The target is a phage N-6-adenine-methyltransferase from Enterobacteriaceae, or possibly one domain of it: MSDYGGSTTPKNERDCWQTPIEIFNALDLEFGFWLDAAASETNALCAHYLTEMDDSLSSEWASFGAIWCNPPYSDIGPWVEKAAEQCRKQTQPVVMLLPADISTGWFSSALESADELRMITGGRIQFVPASITGKRQSNPKGSVLFIWRPFIKPRHIITSVSLAELKRIGTLEAA

The starting design is a 66-residue minibinder: MLKDKLPLWYQDEDGRLFIWGRFDPEDPNKIIFRIVFRDDDDELRIYRLIIYIDGDNISYTLKRLL

Folding the sequences together gives this model.
């Protein structure tokens, strides 16, 4: 059952979390996102998006700009592999928001393939619940960004940004 | 000259400067670049450069976003 309307396969509650708009907006200034690769019709952050019905893992992430991805967290490994593949194929940056779960196999895979790990410091993102009556939730270990860039060779750099700085940037009005 | 110096993306060796561009899918006369610079203090500076190609005329706009 999925949490999205009655599948018999259980879903992790975190699979339904939505990225706060201010966090997305801050990154959108840097990247210029065109495609949201893991959305629903009600929570898409880009005009162009893929949903569970589109089956993002088996689809092309065709994009004329950078690609945003906040995937379901129940099985992250395939999403990491897909992001690396599609960054190369589409020649577009892919930015994926993931838990800071450094001891996992998918984290190791992401470190190996991504150009940049950007640590989000100074607090935990308060994700928007799928239910209007639900409470905002956060990853217990915090969040990171993995950034694939279509370079010939990934740089494997590690950077940081504070949660406060992301929120400040994401609430700026253009001059 | 621009073709010789700028693929649709460029980065420096230290990752402090990233420039990349794309055609606007809704306006083929328009190329949009992001210019992202991170200085030695990790301060981000982000610009949007739009190049307009109208026959023989090339014009541009440059706007600081951050």
């Amino acid at each position: 059952m999925s949490d999205y309307g009655g599948s018999t396969t259980p879903k992790n509650e975190r699979d339904c979390w939505q990225t706060p708009i201010e966090i997305f907006n801050a990154l959108d200034l840097e990247f210029g996102f065109w495609l949201d690769a893991a959305a629903s019709e009600t929570n898409a952050l880009c005009a162009h998006y893929l949903t569970e019905m589109d089956d993002s893992l088996s689809s092309e992430w065709a994009s004329f700009g950078a690609i945003w991805c906040n995937p379901p967290y129940s099985d992250i490994g395939p999403w990491v592999e897909k992001a690396a593949e599609q960054c190369r194929k589409q020649t577009q940056p892919v930015v994926m928001l993931l838990p800071a779960d450094i001891s996992t196999g998918w984290f190791s895979s992401a470190l190996e393939s991504a150009d940049e790990l950007r640590m989000i410091t100074g607090g935990r993102i308060q994700f928007v619940p799928a239910s209007i009556t639900g409470k905002r939730q956060s990853n217990p270990k915090g969040s990171v960004l993995f950034i694939w860039r279509p370079f010939i060779k990934p740089r494997h750099i590690i950077t940081s940004v504070s949660l406060a700085e992301l929120k400040r940037i994401g609430t700026l009005e253009a001059a | 000259m621009l073709k010789d110096k700028l693929p649709l993306w460029y980065q420096d060796e230290d990752g402090r400067l990233f420039i990349w561009g794309r055609f606007d899918p809704e306006d083929p006369n328009k190329i949009i670049f992001r210019i992202v610079f991170r200085d030695d203090d990790d301060e981000l500076r982000i610009y949007r450069l739009i190049i307009y190609i109208d026959g023989d005329n090339i014009s541009y706009t440059l706007k600081r976003l951050l």

The binder lays its strands across a site made largely of target loops. Binder W9, Q11 and F18 meet the stretch from target R149 to R155, while binder W20, R22 and P25 cover target F31, F64, G65 and P93. Binder R34 and I46 sit at a helix end around target L29 and E30. All structures and binding effects described here come from computation rather than experiment.

The first mutant, Q11E+F18W+R34I+L44P, is predicted to be deleterious. It yields no reliable bound structure, so its new contacts are unknown. Isoleucine cannot make the side-chain hydrogen bonds that binder R34 gives to the backbone of target D28 and L29, and proline tends to disrupt strands, but no single replacement can be blamed.

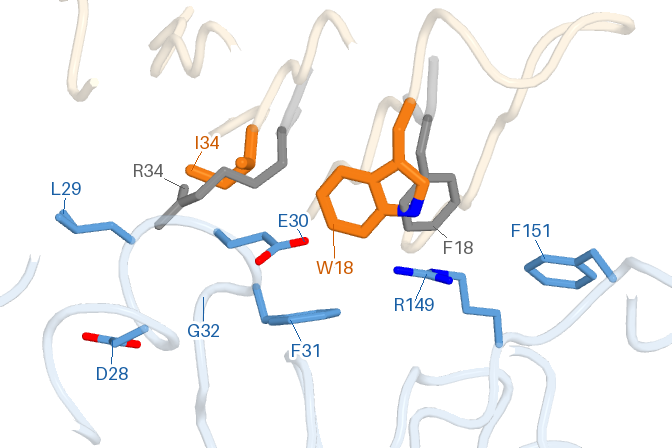
R34I and F18W near target L29, E30, R149 and F151, with old side chains in gray, new ones in orange and target residues in blue. Dashes in these pictures mark polar contacts in a single prediction; the discussion ignores those that don't recur across predictions.

F18I+R34N+K63R, also made from the starting design, is predicted to be neutral and is not kept. Binder I18 gives up the phenylalanine's contacts with target R149 and F151, N34 still bonds to the backbone of target L29, and R63 only grazes target E173. The binder shifts, moving its W20 from target P93 toward L29 and G32, which may offset the losses.

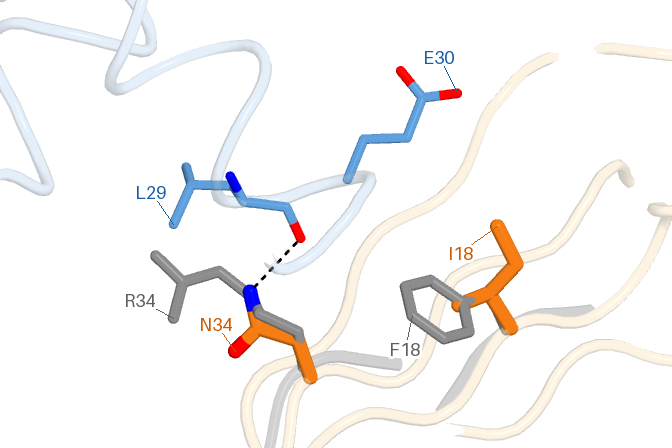
R34N and F18I near target L29 and E30, with the old binder superimposed on the new pose.

With F18L alone, predicted affinity hardly moves. Leucine on the second strand only brushes target R149, where phenylalanine rests against both R149 and F151, so that ring seems to contribute little here. The starting design stays.

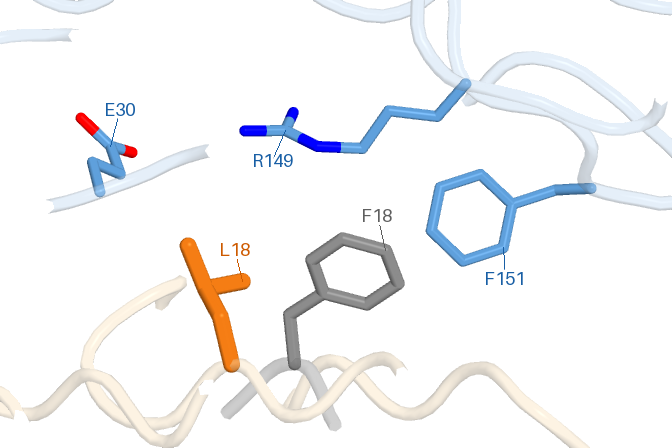
F18L beside target E30, R149 and F151.

L8R+W9F+W20Y makes the modelled interaction stronger and becomes the best design so far. On the first strand, binder F9 keeps the contacts with target P150 and F151 and adds R149. On the second, Y20 still lies against target F31 and P93 and now hydrogen-bonds to R149. In the binder's loops, R8 bonds to the backbone of target Q90, and F23 pairs its backbone with that of target F64. Smaller aromatics may let the binder settle closer, though the credit belongs to the set.

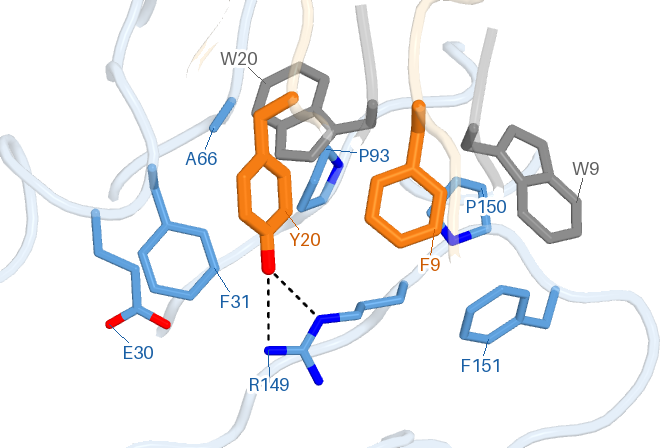
W20Y and W9F among target F31, P93, R149, P150 and F151.

Adding Q11S raises predicted affinity sharply, and the serine is carried forward. Glutamine at this first-strand position leans on target F151 and R155, whereas serine hydrogen-bonds to R155. The backbone of neighboring binder D12 bonds to the same arginine, while binder F18 loses contact with it. The short side chain plausibly leaves R155 room to reach both polar partners.

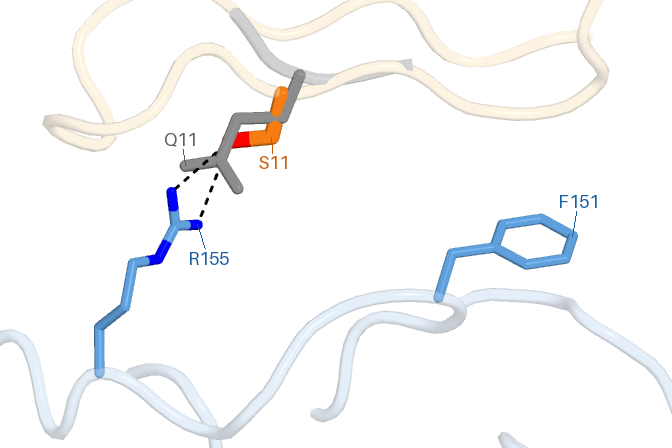
Q11S with target F151 and R155.

S11V+E13N+G21L+I46L is predicted to be severely damaging, and no dependable binding geometry emerges. Valine lacks the hydroxyl that binder S11 offers target R155, and leucine in place of G21 adds bulk close to target F64, G65 and Q92. Either could matter, as could the accompanying changes near target R155 and L29.

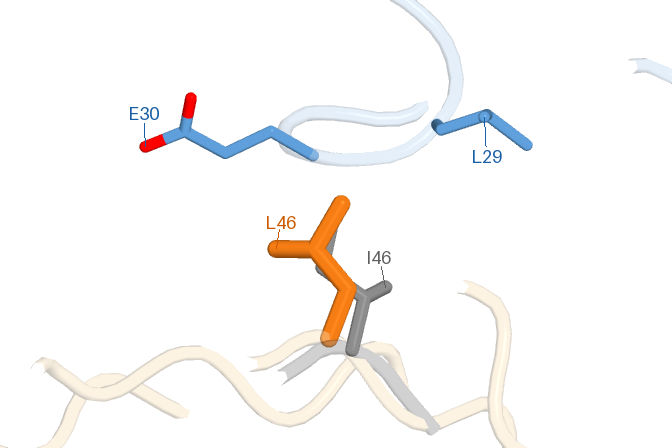
I46L next to target L29 and E30.

Predicted affinity falls with the single loop replacement D12S. The backbone hydrogen bond to target R155 gives way to a glancing contact. Aspartate may help by shaping the loop or by placing negative charge near the arginine.

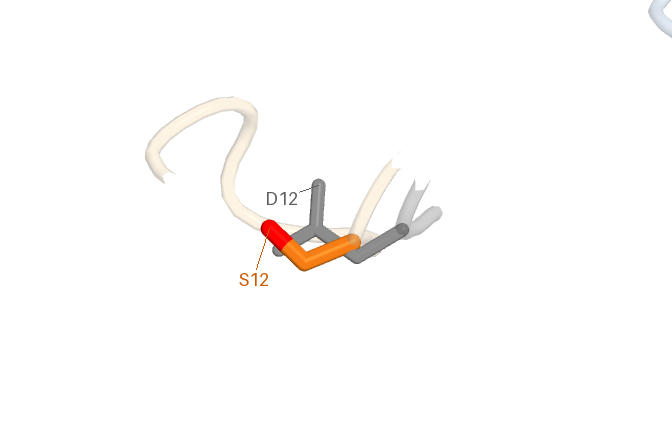
D12S, with no target residue near enough to be drawn.

For R8L+F9H+F18N+P28E, the modelled interaction gets much weaker. Binder H9 touches target P93, P150 and F151 but no longer R149, and neither L8 nor E28 makes lasting contact. Binder N18 gains a hydrogen bond to target R155 while S11 loses its own, and the backbone pairing with target F64 disappears. These losses probably outweigh the new bond.

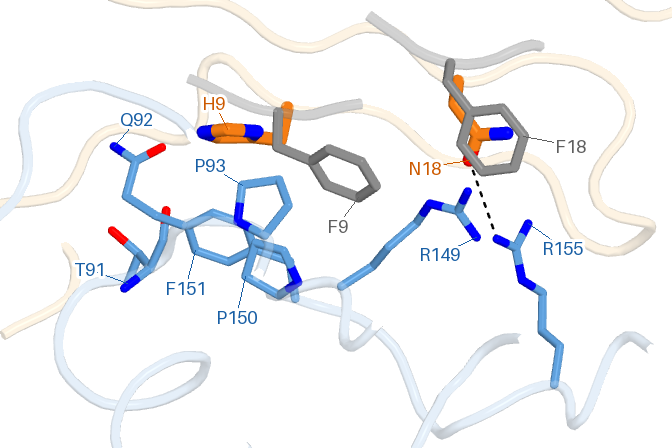
F9H and F18N near target P93, R149, F151 and R155.

D12Q+Y20S+R22F+L65I is predicted to be strongly deleterious, leaving the binder's placement uncertain. The old contacts suggest a possible cause: serine is too small to fill the place of binder Y20 against target F31 and P93. But the mutant also alters D12, R22 and L65, all of which touch the target.

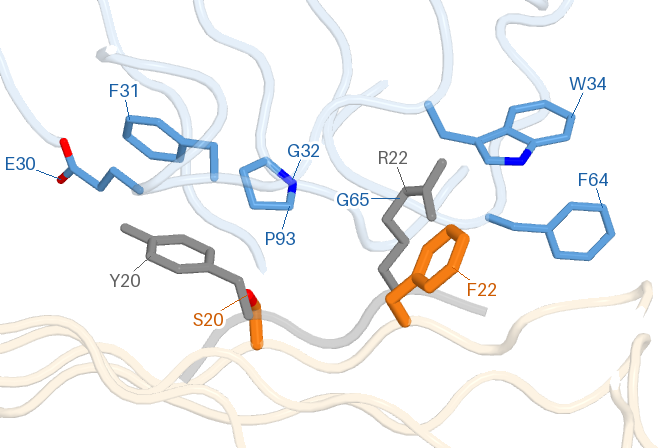
R22F and Y20S near target F31, W34, G65 and P93.

F23Y is predicted to be tolerated, with no clear gain, so it is not adopted here. Either loop residue rests on target F64 and bonds to it backbone to backbone. The added hydroxyl appears to find nothing to do.

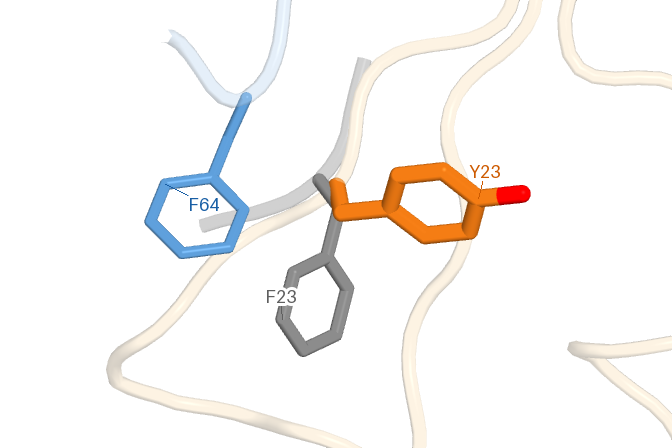
F23Y beside target F64.

M1S+R8P+F23Y+R38K is predicted to be advantageous, and all four replacements join the best design so far. Binder R8, which by now only skims target Q90 to Q92, becomes a proline that sits against target F151. Binder Y23 preserves the contacts with target F64, while S1 and K38 have no steady partner. Proline against an aromatic ring is an appealing explanation, but it is not tested alone.

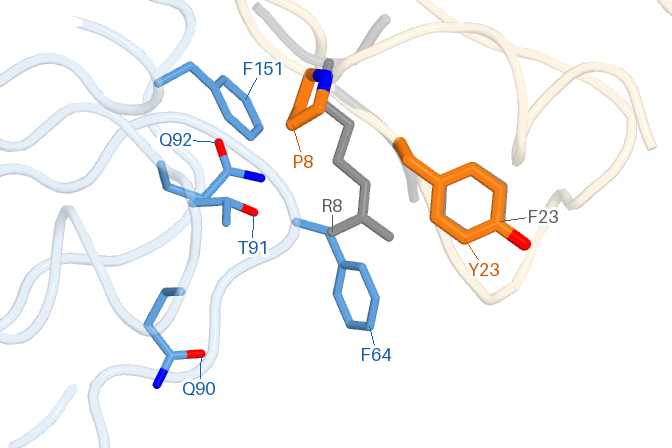
R8P and F23Y with target F64, Q90, Q92 and F151.

P8R+R34N+L44R leaves predicted affinity about level and is set aside. Binder position 8 trades target F151 for Q92, and N34 bonds to the backbone of target L29 and E30. Binder R44 forms a salt bridge with target E30 but also approaches the positive target R118, so gains and costs may cancel.

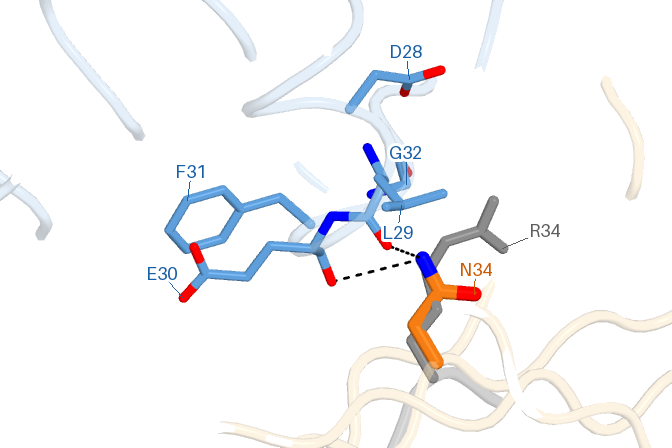
R34N, from the triple mutant, beside target D28 to G32.

On its own, R34N weakens the modelled interaction. Arginine on the third strand both bonds to the backbone of target L29 and lies along F31 and G32. Asparagine adds a backbone bond to target E30 but loses that packing. Binder D12 also lets go of target R155, and binder P25 of target F64. The long side chain seems to offer more than hydrogen bonding.

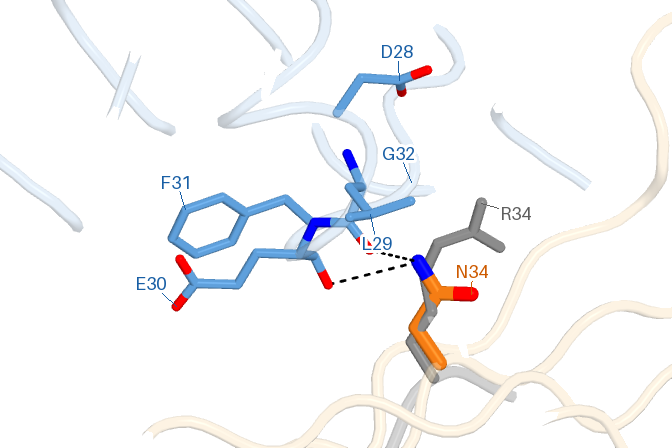
R34N alone beside target D28 to G32.

With S11Y, predicted affinity falls steeply. Tyrosine contacts target R149 and I152 and bonds to the backbone of P150, but the serine's bond to R155 is gone. Binder P8 leaves target F151, binder F9 leaves R149, and binder Y23 loses its backbone pairing with F64. The large ring probably pushes the binder out of its close fit.

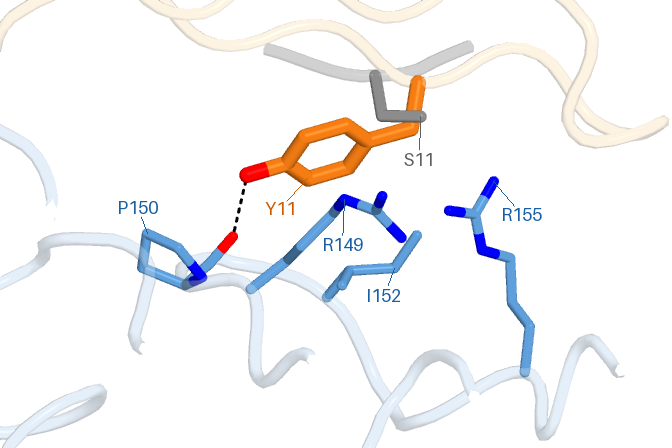
S11Y among target R149, P150, I152 and R155.

L6K+P8R+L44R is predicted to be highly damaging, with no trustworthy model of the complex. It removes the proline from target F151 and adds positive charge to a binder facing several arginines. Yet P8R and L44R also occur in an earlier neutral mutant, so the contacts do not explain the size of the drop.

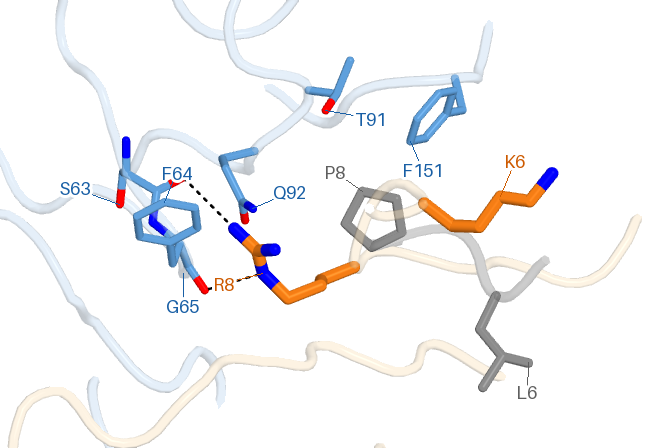
P8R and L6K near target F64, Q92 and F151.

L6K+D12S+R34N is predicted to be neutral and is not retained. Binder L6 has no stable contact, but K6 lies against target F64 and hydrogen-bonds to Q90 and the backbone of S63. Binder P7 also joins the interface, while P8 and P25 lose their packing. Binder N34 again bonds to target L29 and E30, and this time S12 keeps the backbone bond to target R155. Since D12S and R34N each lower predicted affinity alone, the lysine may be compensating.

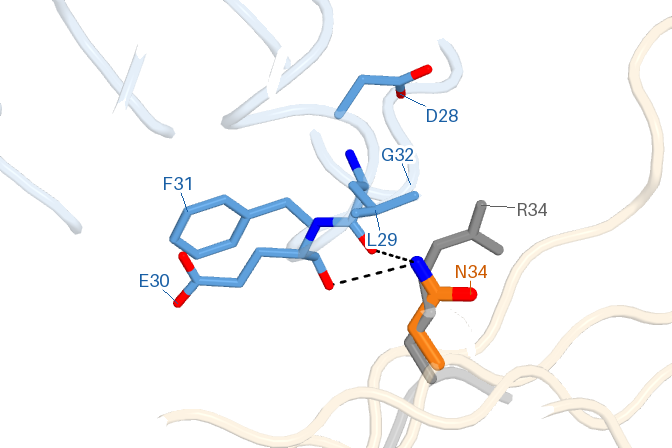
R34N, from L6K+D12S+R34N, beside target D28 to G32.

The best design overall carries M1S+L8P+W9F+Q11S+W20Y+F23Y+R38K, and it has a confidently modelled interface and far higher predicted affinity than the start: SLKDKLPPFYSDEDGRLFIYGRYDPEDPNKIIFRIVFKDDDDELRIYRLIIYIDGDNISYTLKRLL

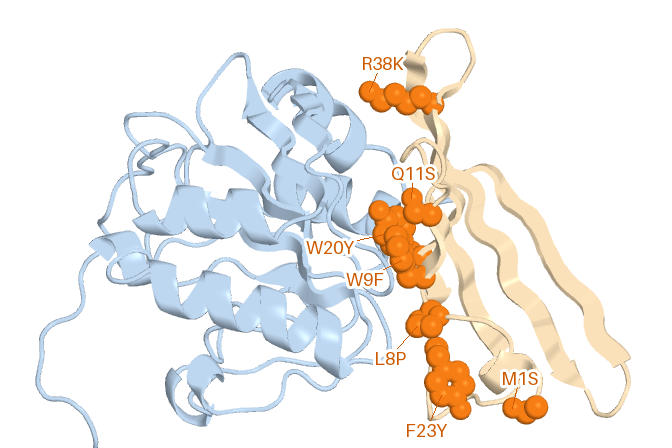
The whole final complex, with the target in pale blue, the binder in pale orange and side chains that differ from the start as orange spheres.

The predictions most clearly favor a small polar side chain at binder position 11: serine, followed by aspartate at 12, so that both engage target R155. They also favor arginine at 34, which combines a bond to target L29 with packing along F31 and G32. With support only from combined replacements, they favor proline at 8 and phenylalanine at 9 against target F151, and tyrosine at 20 among target F31, P93 and R149.

Either phenylalanine or tyrosine suits binder position 23 beside target F64, and position 18 tolerates leucine, at least in the starting design. Hydrophobic binder I46, L65 and L66 cover target L29 and I169, though none is tested alone. The changes to avoid are a bulky ring at 11, shortening 12 or 34 without compensation, and combinations that strip the ring from 20 or disturb the backbone pairing with target F64.